# Tuning an antibody Fv against a SnoaL-like domain

The surface this antibody covers, on a SnoaL-like domain-containing protein from Sphingomonadales, has three main parts: a helix carrying two histidines and an aspartate, a largely hydrophobic set of strands with one glutamate, and a loop built around a proline. The light chain meets the helix, CDR-H3 reaches between helix and strands, and CDR-H1 and CDR-H2 cover the strands and neighbouring loops.

Target sequence: MSAEAALRRTAERYALGADRRDKTLWREVLADDVEITGPGFAIVGREANLGSIDHLAHAFKATRHVVHDQDVTVEGDTARGETRSTAEHRMTGPDGRDLLLVWAIRYQDCWRREGESWKFTRRALIVDWEELRPVGDVGGGAA

Starting Fv: VH: QVQLVQSGAEVKKPGASVKVSCKASGYTLVSPEDHWVRQAPGQGLEWMGYILAPLNLSKYNEKFKGKATMTSDTSASTAYMELSSLRSDDTAVYYCARASPIFLFIDYWGQGTTVTVSS VL: DIVMTQSPSTLSASVGDRVTITCKASQSIKYFLAWYQQKPGKAPKLLISDGSILPSGVPSRFSGSGSGTEFTLTISSLQPDDFATYFCQQYDEYPYTFGQGTKLEIK

Folding the sequences together gives this model.
């Protein structure tokens, strides 16, 4: 597997870990000194960052993080680049209706190779725009 | 840097109404949750409710239903809270505050608006 | 509604002291607790989120701990600027509720 393919795999496993609420997946893709930043937050360290999974589970009924394009540069045992993503967040609005919050994201990423895998050492989340709209389940199934 | 600037102090008579404004500036996401919190003189803090600004959808603390009406004008980055049928025990400082749907905790506060209700 | 109970109500201490303020929830709120500092005539200011997370710009002498029903705010070496009232607040479920406050007075 090329380094570039491994870097994409790390981003995809990050997305799956968030969506499945799987802290074990996040422990596999985050370096112990990782820093993750975004609008109004900065969280340093792998264990502290696992708390973001608890936040997603508390705030949202479901999430779906989709990894799009990646543009990366590999330099020995480190890499840097940009990962584009869409994050969908299903939530209950204040009046009880079902809502979808969508973020258009550019991650400014850094990785370090650790043994056979590449782990994030930095993810800086930039939200380029967002949407908030009503949403429904796909219809109709009887129990 | 996010800043929340509230309208000035108000003195009202019992039975009147008042509308407090809260204008946001600086970097923000487009889906803010604008919370309102009151603090009666010498008392603690009471959560009044919030409005999800882009959709003008509100959740009220049951205590304030019928007393408070929260609205938002997203084109002006301004939230509003109107108190109706004012009584002397509505005298308090009223804060707007901001959270996001993701983080839920309140991280930015306005300077507060003192509403005084007296004859 | 979740009742948040702070202790003590008033605390007198000297500059340099280590002080501890406790907040107890009437049911588990997991990690979803914030601490605020309020000086007279000013709006509250966030000190701690999620029970223990220190925002950028908050001095490192402040720390938070706890989960579930019992939480602690600690100031490791009290400074003159720390004279204020401190509130805890839960955001696990609506309505959001605050503790009654702890007034920290410098001897």
């Amino acid at each position: 597997m090329s380094a570039e393919a491994a870097l994409r795999r790390t981003a995809e496993r990050y997305a799956l870990g968030a969506d499945r609420r799987d802290k074990t997946l996040w422990r596999e893709v985050l370096a112990d000194d990782v820093e993750i930043t975004g609008p109004g937050f900065a969280i340093v360290g792998r264990e502290a960052n696992l708390g973001s999974i608890d936040h997603l589970a508390h705030a949202f009924k479901a999430t779906r993080h989709v990894v799009h394009d990646q543009d990366v540069t590999v330099e020995g045992d480190t890499a840097r680049g940009e990962t584009r993503s869409t994050a969908e967040h299903r939530m209950t609005g204040p009046d009880g209706r079902d809502l979808l919050l969508v973020w258009a994201i550019r991650y400014q990423d850094c990785w370090r190779r650790e043994g056979e895998s590449w782990k994030f050492t930095r993810r800086a989340l930039i939200v380029d725009w967002e949407e908030l709209r009503p949403v429904g389940d796909v219809g109709g199934g009887a129990a | 840097q996010v800043q929340l600037v509230q309208s000035g102090a108000e003195v009202k008579k019992p039975g009147a109404s008042v509308k407090v404004s809260c204008k946001a500036s600086g970097y923000t996401l487009v889906s803010p949750e604008d919370h309102w919190v009151r603090q009666a003189p010498g008392q603690g803090l009471e959560w009044m409710g919030y409005i999800l600004a882009p959709l003008n959808l509100s959740k009220y603390n049951e205590k304030f239903k019928g007393k408070a009406t929260m609205t938002s004008d997203t084109s002006a980055s301004t939230a509003y809270m109107e108190l109706s049928s004012l009584r002397s025990d509505d005298t308090a400082v009223y804060y707007c505050a901001r959270a996001s749907p993701i983080f839920l905790f309140i991280d930015y506060w306005g300077q507060g608006t003192t509403v005084t209700v007296s004859s | 509604d979740i009742v948040m109970t702070q202790s003590p109500s008033t605390l007198s201490a000297s500059v340099g002291d280590r002080v501890t303020i406790t907040c107890k929830a009437s049911q588990s709120i997991k990690y979803f607790l914030a601490w605020y500092q309020q000086k007279p005539g000013k709006a509250p200011k966030l000190l701690i989120s999620d029970g223990s997370i220190l925002p950028s710009g908050v001095p490192s002498r402040f720390s938070g701990s706890g989960s579930g029903t019992e939480f602690t705010l600690t100031i490791s070496s009290l400074q003159p600027d720390d004279f204020a009232t401190y509130f805890c607040q839960q955001y696990d479920e609506y309505p959001y509720t605050f503790g009654q406050g702890t007034k920290l007075e410098i001897k």

All structures and binding effects here are computed, with none measured in a lab. Binder residues carry H: or L: for the heavy or light chain and are numbered sequentially along each chain. Unprefixed residues, such as histidine H55, belong to the target. Each mutant is built on the baseline, the best design so far, and compared with it.

## 1. H:F105Y

H:F105Y makes no real difference to predicted binding. This CDR-H3 phenylalanine has no steady target contact, and tyrosine only grazes G40, so the added hydroxyl probably has little to work with. The baseline stays.

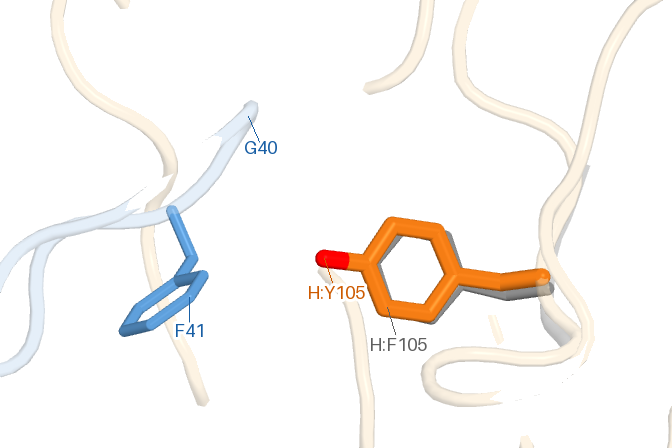
H:F105Y, with the old side chain in gray, the new one in orange, and target residues G40 and F41 in blue. Only one of the repeated predictions is pictured each time, with dashes for its possible hydrogen bonds; the text counts only contacts that most of the models share.

## 2. H:L57E

Taken alone, H:L57E may well bind as tightly as the baseline, by prediction. The CDR-H2 leucine rests against P94, D95 and R97. Glutamate still touches the first two and forms a salt bridge with R97, but it also puts negative charge near D95. Attraction and repulsion plausibly cancel, and the swap is not kept.

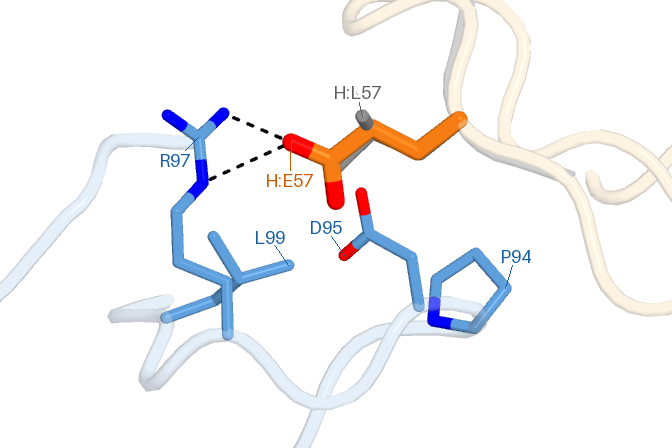
H:L57E beside target residues P94, D95, R97 and L99.

## 3. H:S31H, L:D50K and L:Y91Q

The mutant with H:S31H, L:D50K and L:Y91Q is expected to lose affinity. In CDR-H1, H:S31 hydrogen-bonds to E130 through both backbone and side chain, whereas histidine hardly reaches it. L:K50 still touches H55 but lacks the aspartate's hydrogen bond, and L:Q91 only brushes H58. Losing polar partners on both chains is a likely cause, though no single swap can be blamed. All three are dropped.

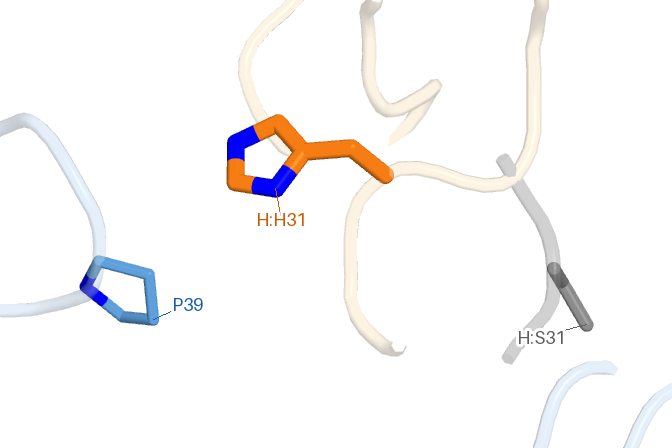
H:S31H near target P39, with the old binder laid onto the new pose.

## 4. H:S31R, H:Y50M and H:L57N

Together, H:S31R, H:Y50M and H:L57N seem to hurt modelled binding. Arginine, like histidine, forfeits the bonds to E130, suggesting that this spot suits a small polar residue. H:M50 stays on P94 and H:N57 gains hydrogen bonds to D95, but H:P101 comes away from M91 and L101. The new bonds apparently cannot cover the losses, so the baseline stands.

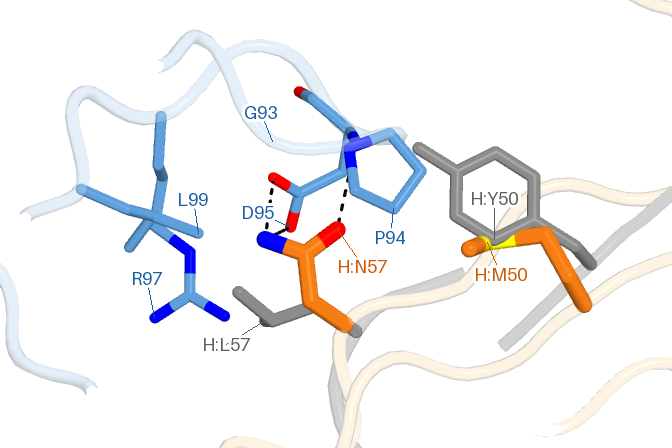
H:L57N and H:Y50M beside target residues P94, D95 and R97.

## 5. H:S100M and L:F32W

Let's talk about H:S100M with L:F32W. The pair is predicted to help binding. Methionine reaches P39, where serine had no steady contact. In CDR-L1, tryptophan keeps phenylalanine's hold on H55 and H58 and extends to D54, as a broader ring can along a helix. H:I102 also trades H89 and L101 for L56. Either swap could contribute by burying more surface, and both enter the baseline.

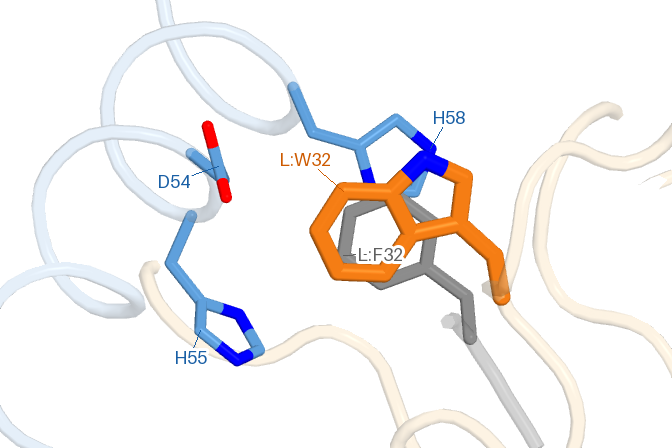
L:F32W against target residues D54, H55 and H58.

## 6. H:Y50R, H:S58G and H:I102R

Under H:Y50R, H:S58G and H:I102R, computed affinity goes down. H:R50 still meets P94, and H:G58 remains marginal. H:R102 keeps isoleucine's contacts with L56 and F60 and adds F41, but placing a charge among these hydrophobic residues is probably costly. Losing the ring at H:50 may matter too. The set is discarded.

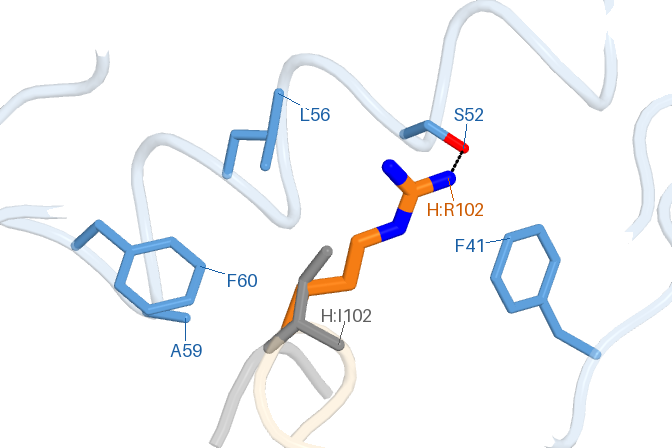
H:I102R among target residues F41, L56, A59 and F60.

## 7. H:L29Y, H:M100E and H:F103T

Combining H:L29Y, H:M100E and H:F103T leaves predicted binding about the same. H:Y29 adds P39 to its contact with V127, while H:E100 lets go of P39 and H:T103 keeps H55 but loses F41. The gain may offset the losses, or these contacts may simply count for little. The baseline is unchanged.

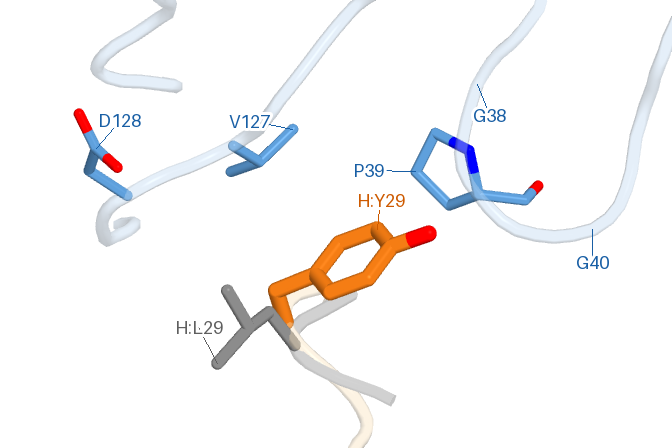
H:L29Y near target residues P39 and V127.

## 8. H:L104F and L:Y31V

The mutant pairing H:L104F with L:Y31V may well bind less tightly than the baseline, according to the prediction. H:F104 lies on H58 and A59, just as leucine does. The clearer change is in CDR-L1, where L:Y31 touches and hydrogen-bonds to D54, and the short, nonpolar valine does neither. That makes L:Y31V the likelier culprit, although it is not tested separately. Neither swap is kept.

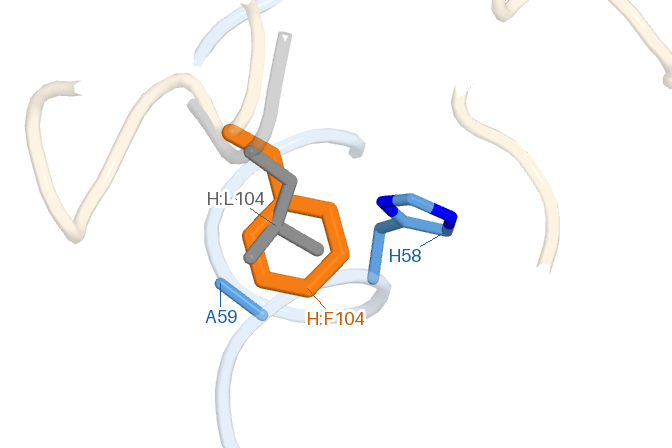
H:L104F next to target residues H58 and A59.

## 9. H:Y50M

The H:Y50M mutant is expected to lose affinity. Both side chains sit against P94, so the contacts alone don't explain it. Aromatic rings stack well on proline, and a flexible methionine may be a poor substitute. This swap could therefore also account for some of the loss in mutant 4. Tyrosine stays.

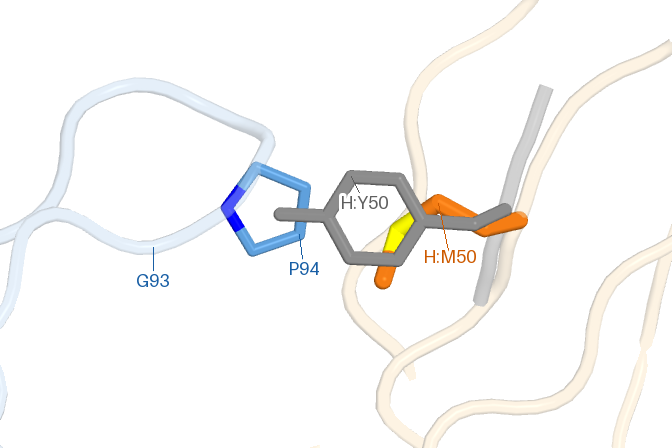
H:Y50M beside target residues G93 and P94.

## 10. H:S58A

H:S58A seems not to matter for modelled binding. Serine only skims P94 and D95, and alanine skims P94, so the hydroxyl appears to do little at this edge of the interface. The baseline keeps serine.

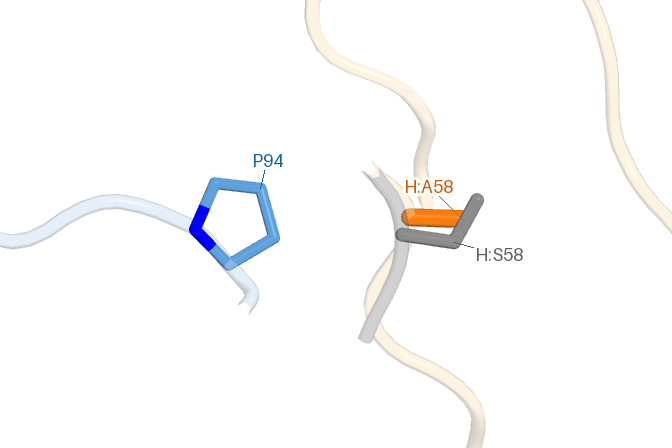
H:S58A near target P94.

## 11. L:Y91S

Now consider L:Y91S, which is predicted to hurt binding. In the current baseline, this CDR-L3 tyrosine makes a backbone hydrogen bond to H58. Serine loses it, and H:F103 leaves H55, although new contacts appear elsewhere, including a bond from L:D92 to H58. Serine has the same backbone atoms, so the ring may work indirectly by holding the loops in position. The swap is dropped.

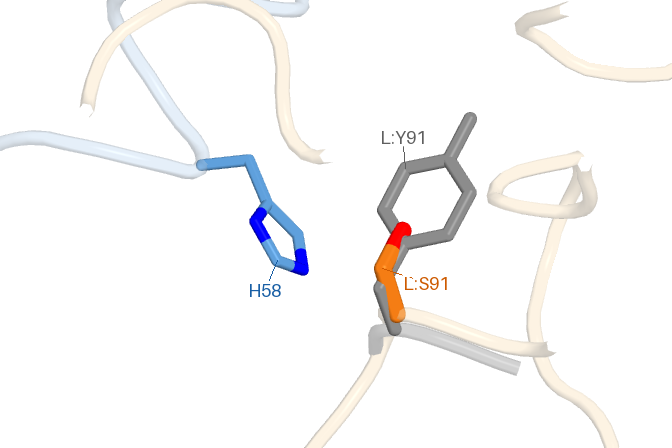
L:Y91S near target H58.

## 12. H:V30I, H:I102L and H:L104K

Under H:V30I, H:I102L and H:L104K, computed affinity goes up. H:I30 touches E130, where valine touched P39 and W103. H:L102 keeps L56 and F60 and adds H55, perhaps because its different branching fits the helix better. H:K104 still lies on H58 and A59, presumably using the hydrocarbon part of its side chain. The credit cannot be divided, and all three join the baseline.

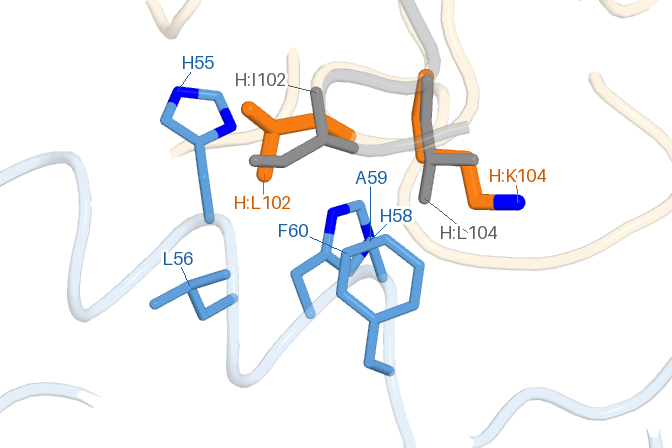
H:I102L and H:L104K with target residues H55, L56, H58, A59 and F60.

## 13. H:P101I

H:P101I makes the antibody bind better in the prediction. Proline makes only glancing contact with A59 and F60 in this baseline, while isoleucine settles against F60, M91 and L101. A branched aliphatic side chain probably fills that hydrophobic patch more fully.

Other contacts adjust as well. H:S31 gains contact with L101 and a hydrogen bond to W103, and H:L55 reaches R133, while H:I30 leaves E130 and H:L102 leaves F60. As the only swap, H:P101I earns the credit and is carried forward.

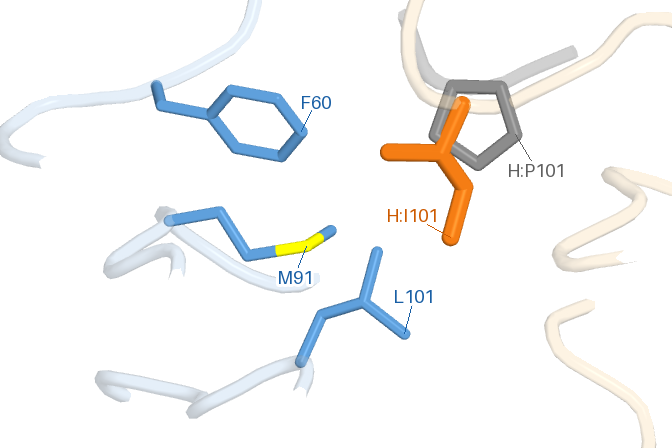
H:P101I against target residues F60, M91 and L101.

## 14. H:I30N, H:L57W and H:F103L

As modelled, the mutant with H:I30N, H:L57W and H:F103L may well bind less tightly than the baseline. H:I30 now nestles against P39, W103 and V127, and asparagine exchanges all that for a backbone hydrogen bond to E130. Its neighbour H:S31 loses L101 and W103, and H:L103 loses F41. H:W57 adds P134, but that apparently does not repay the lost hydrophobic contact. The baseline stands.

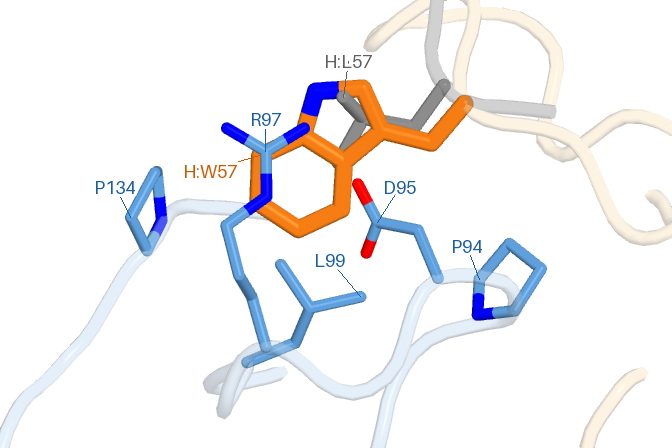
H:L57W with target residues P94, D95, R97, L99 and P134.

## 15. H:K104V, L:Y31K and L:W32S

The mutant carrying H:K104V, L:Y31K and L:W32S is expected to lose a great deal of affinity. H:V104 retains H58 and A59, but CDR-L1 largely releases the helix. L:K31 finds no steady contact, even though its charge complements that of D54, the tyrosine's partner. L:S32 merely brushes H58, where tryptophan spans D54, H55 and H58. Removing both aromatics is the most plausible cause, and nothing is kept.

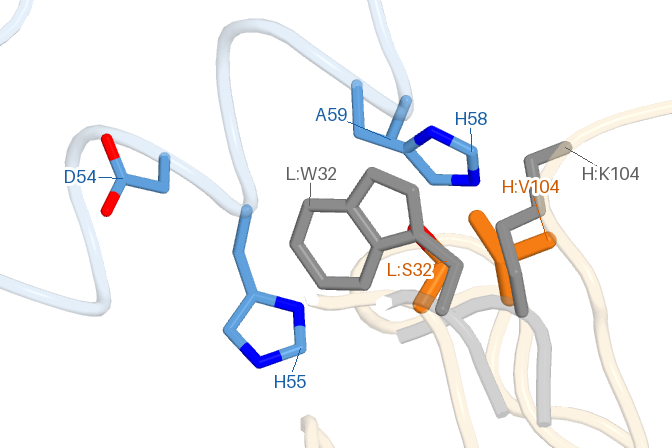
H:K104V and L:W32S with target residues D54, H55, H58 and A59.

## 16. H:I30V

H:I30V seems to have little bearing on predicted binding. Valine touches P39, W103 and V127 just as isoleucine does, so the extra methyl group looks dispensable. This hints that mutant 12 owed more to its CDR-H3 swaps, though the background has since changed. Isoleucine stays.

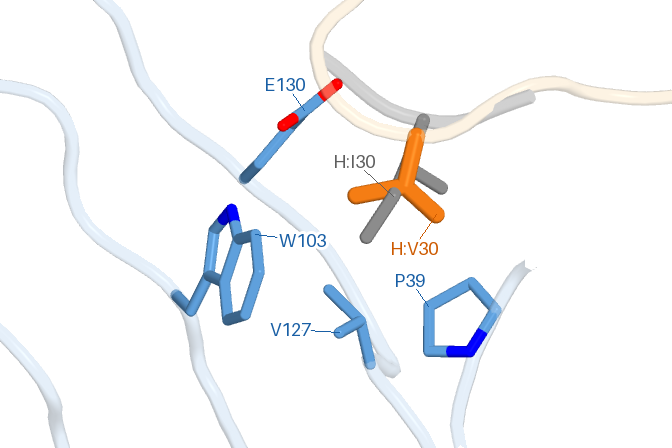
H:I30V among target residues P39, W103, V127 and E130.

## The resulting design and what the target wants

The overall best is mutant 13, which carries H:V30I, H:S100M, H:P101I, H:I102L, H:L104K and L:F32W. It is predicted to bind far better than the starting Fv, with a confidently modelled interface.

Final Fv: VH: QVQLVQSGAEVKKPGASVKVSCKASGYTLISPEDHWVRQAPGQGLEWMGYILAPLNLSKYNEKFKGKATMTSDTSASTAYMELSSLRSDDTAVYYCARAMILFKFIDYWGQGTTVTVSS VL: DIVMTQSPSTLSASVGDRVTITCKASQSIKYWLAWYQQKPGKAPKLLISDGSILPSGVPSRFSGSGSGTEFTLTISSLQPDDFATYFCQQYDEYPYTFGQGTKLEIK

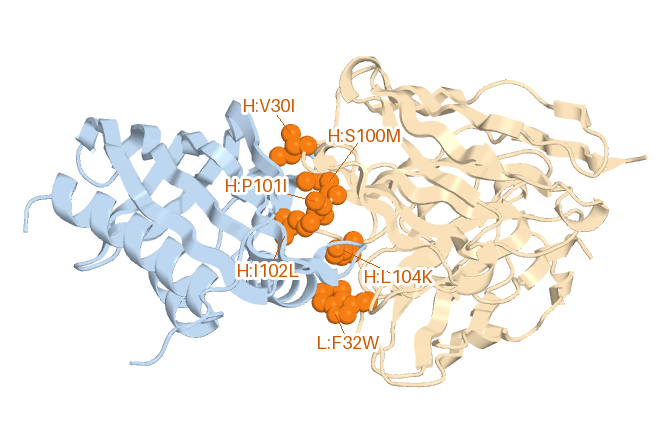
The whole final complex, with the target in pale blue, the binder in pale orange, and side chains that differ from the start as orange spheres.

Along the helix, the predictions favor light-chain aromatics: L:Y31 on D54, L:W32 across D54, H55 and H58, and L:Y91 by H58, with L:D50 hydrogen-bonding to H55. In CDR-H3 they favor aliphatic side chains, most clearly H:I101 against F60, M91 and L101, alongside H:L102 on H55 and L56. Every residue tried at H:104 reaches H58 and A59, so its preference remains unresolved.

On the strands and loops, they favor valine or isoleucine at H:30, a small hydrogen-bonding serine at H:31 for E130 and W103, and tyrosine at H:50 against P94. Positions H:57, H:58 and H:105 each tolerate the single swap tried there.

The predictions argue most directly against giving up the rings at H:50 and L:91. With less certainty, since these swaps come in groups, they also disfavor stripping the CDR-L1 aromatics, enlarging H:31, making H:30 polar, or placing a positive charge at H:102 or L:50.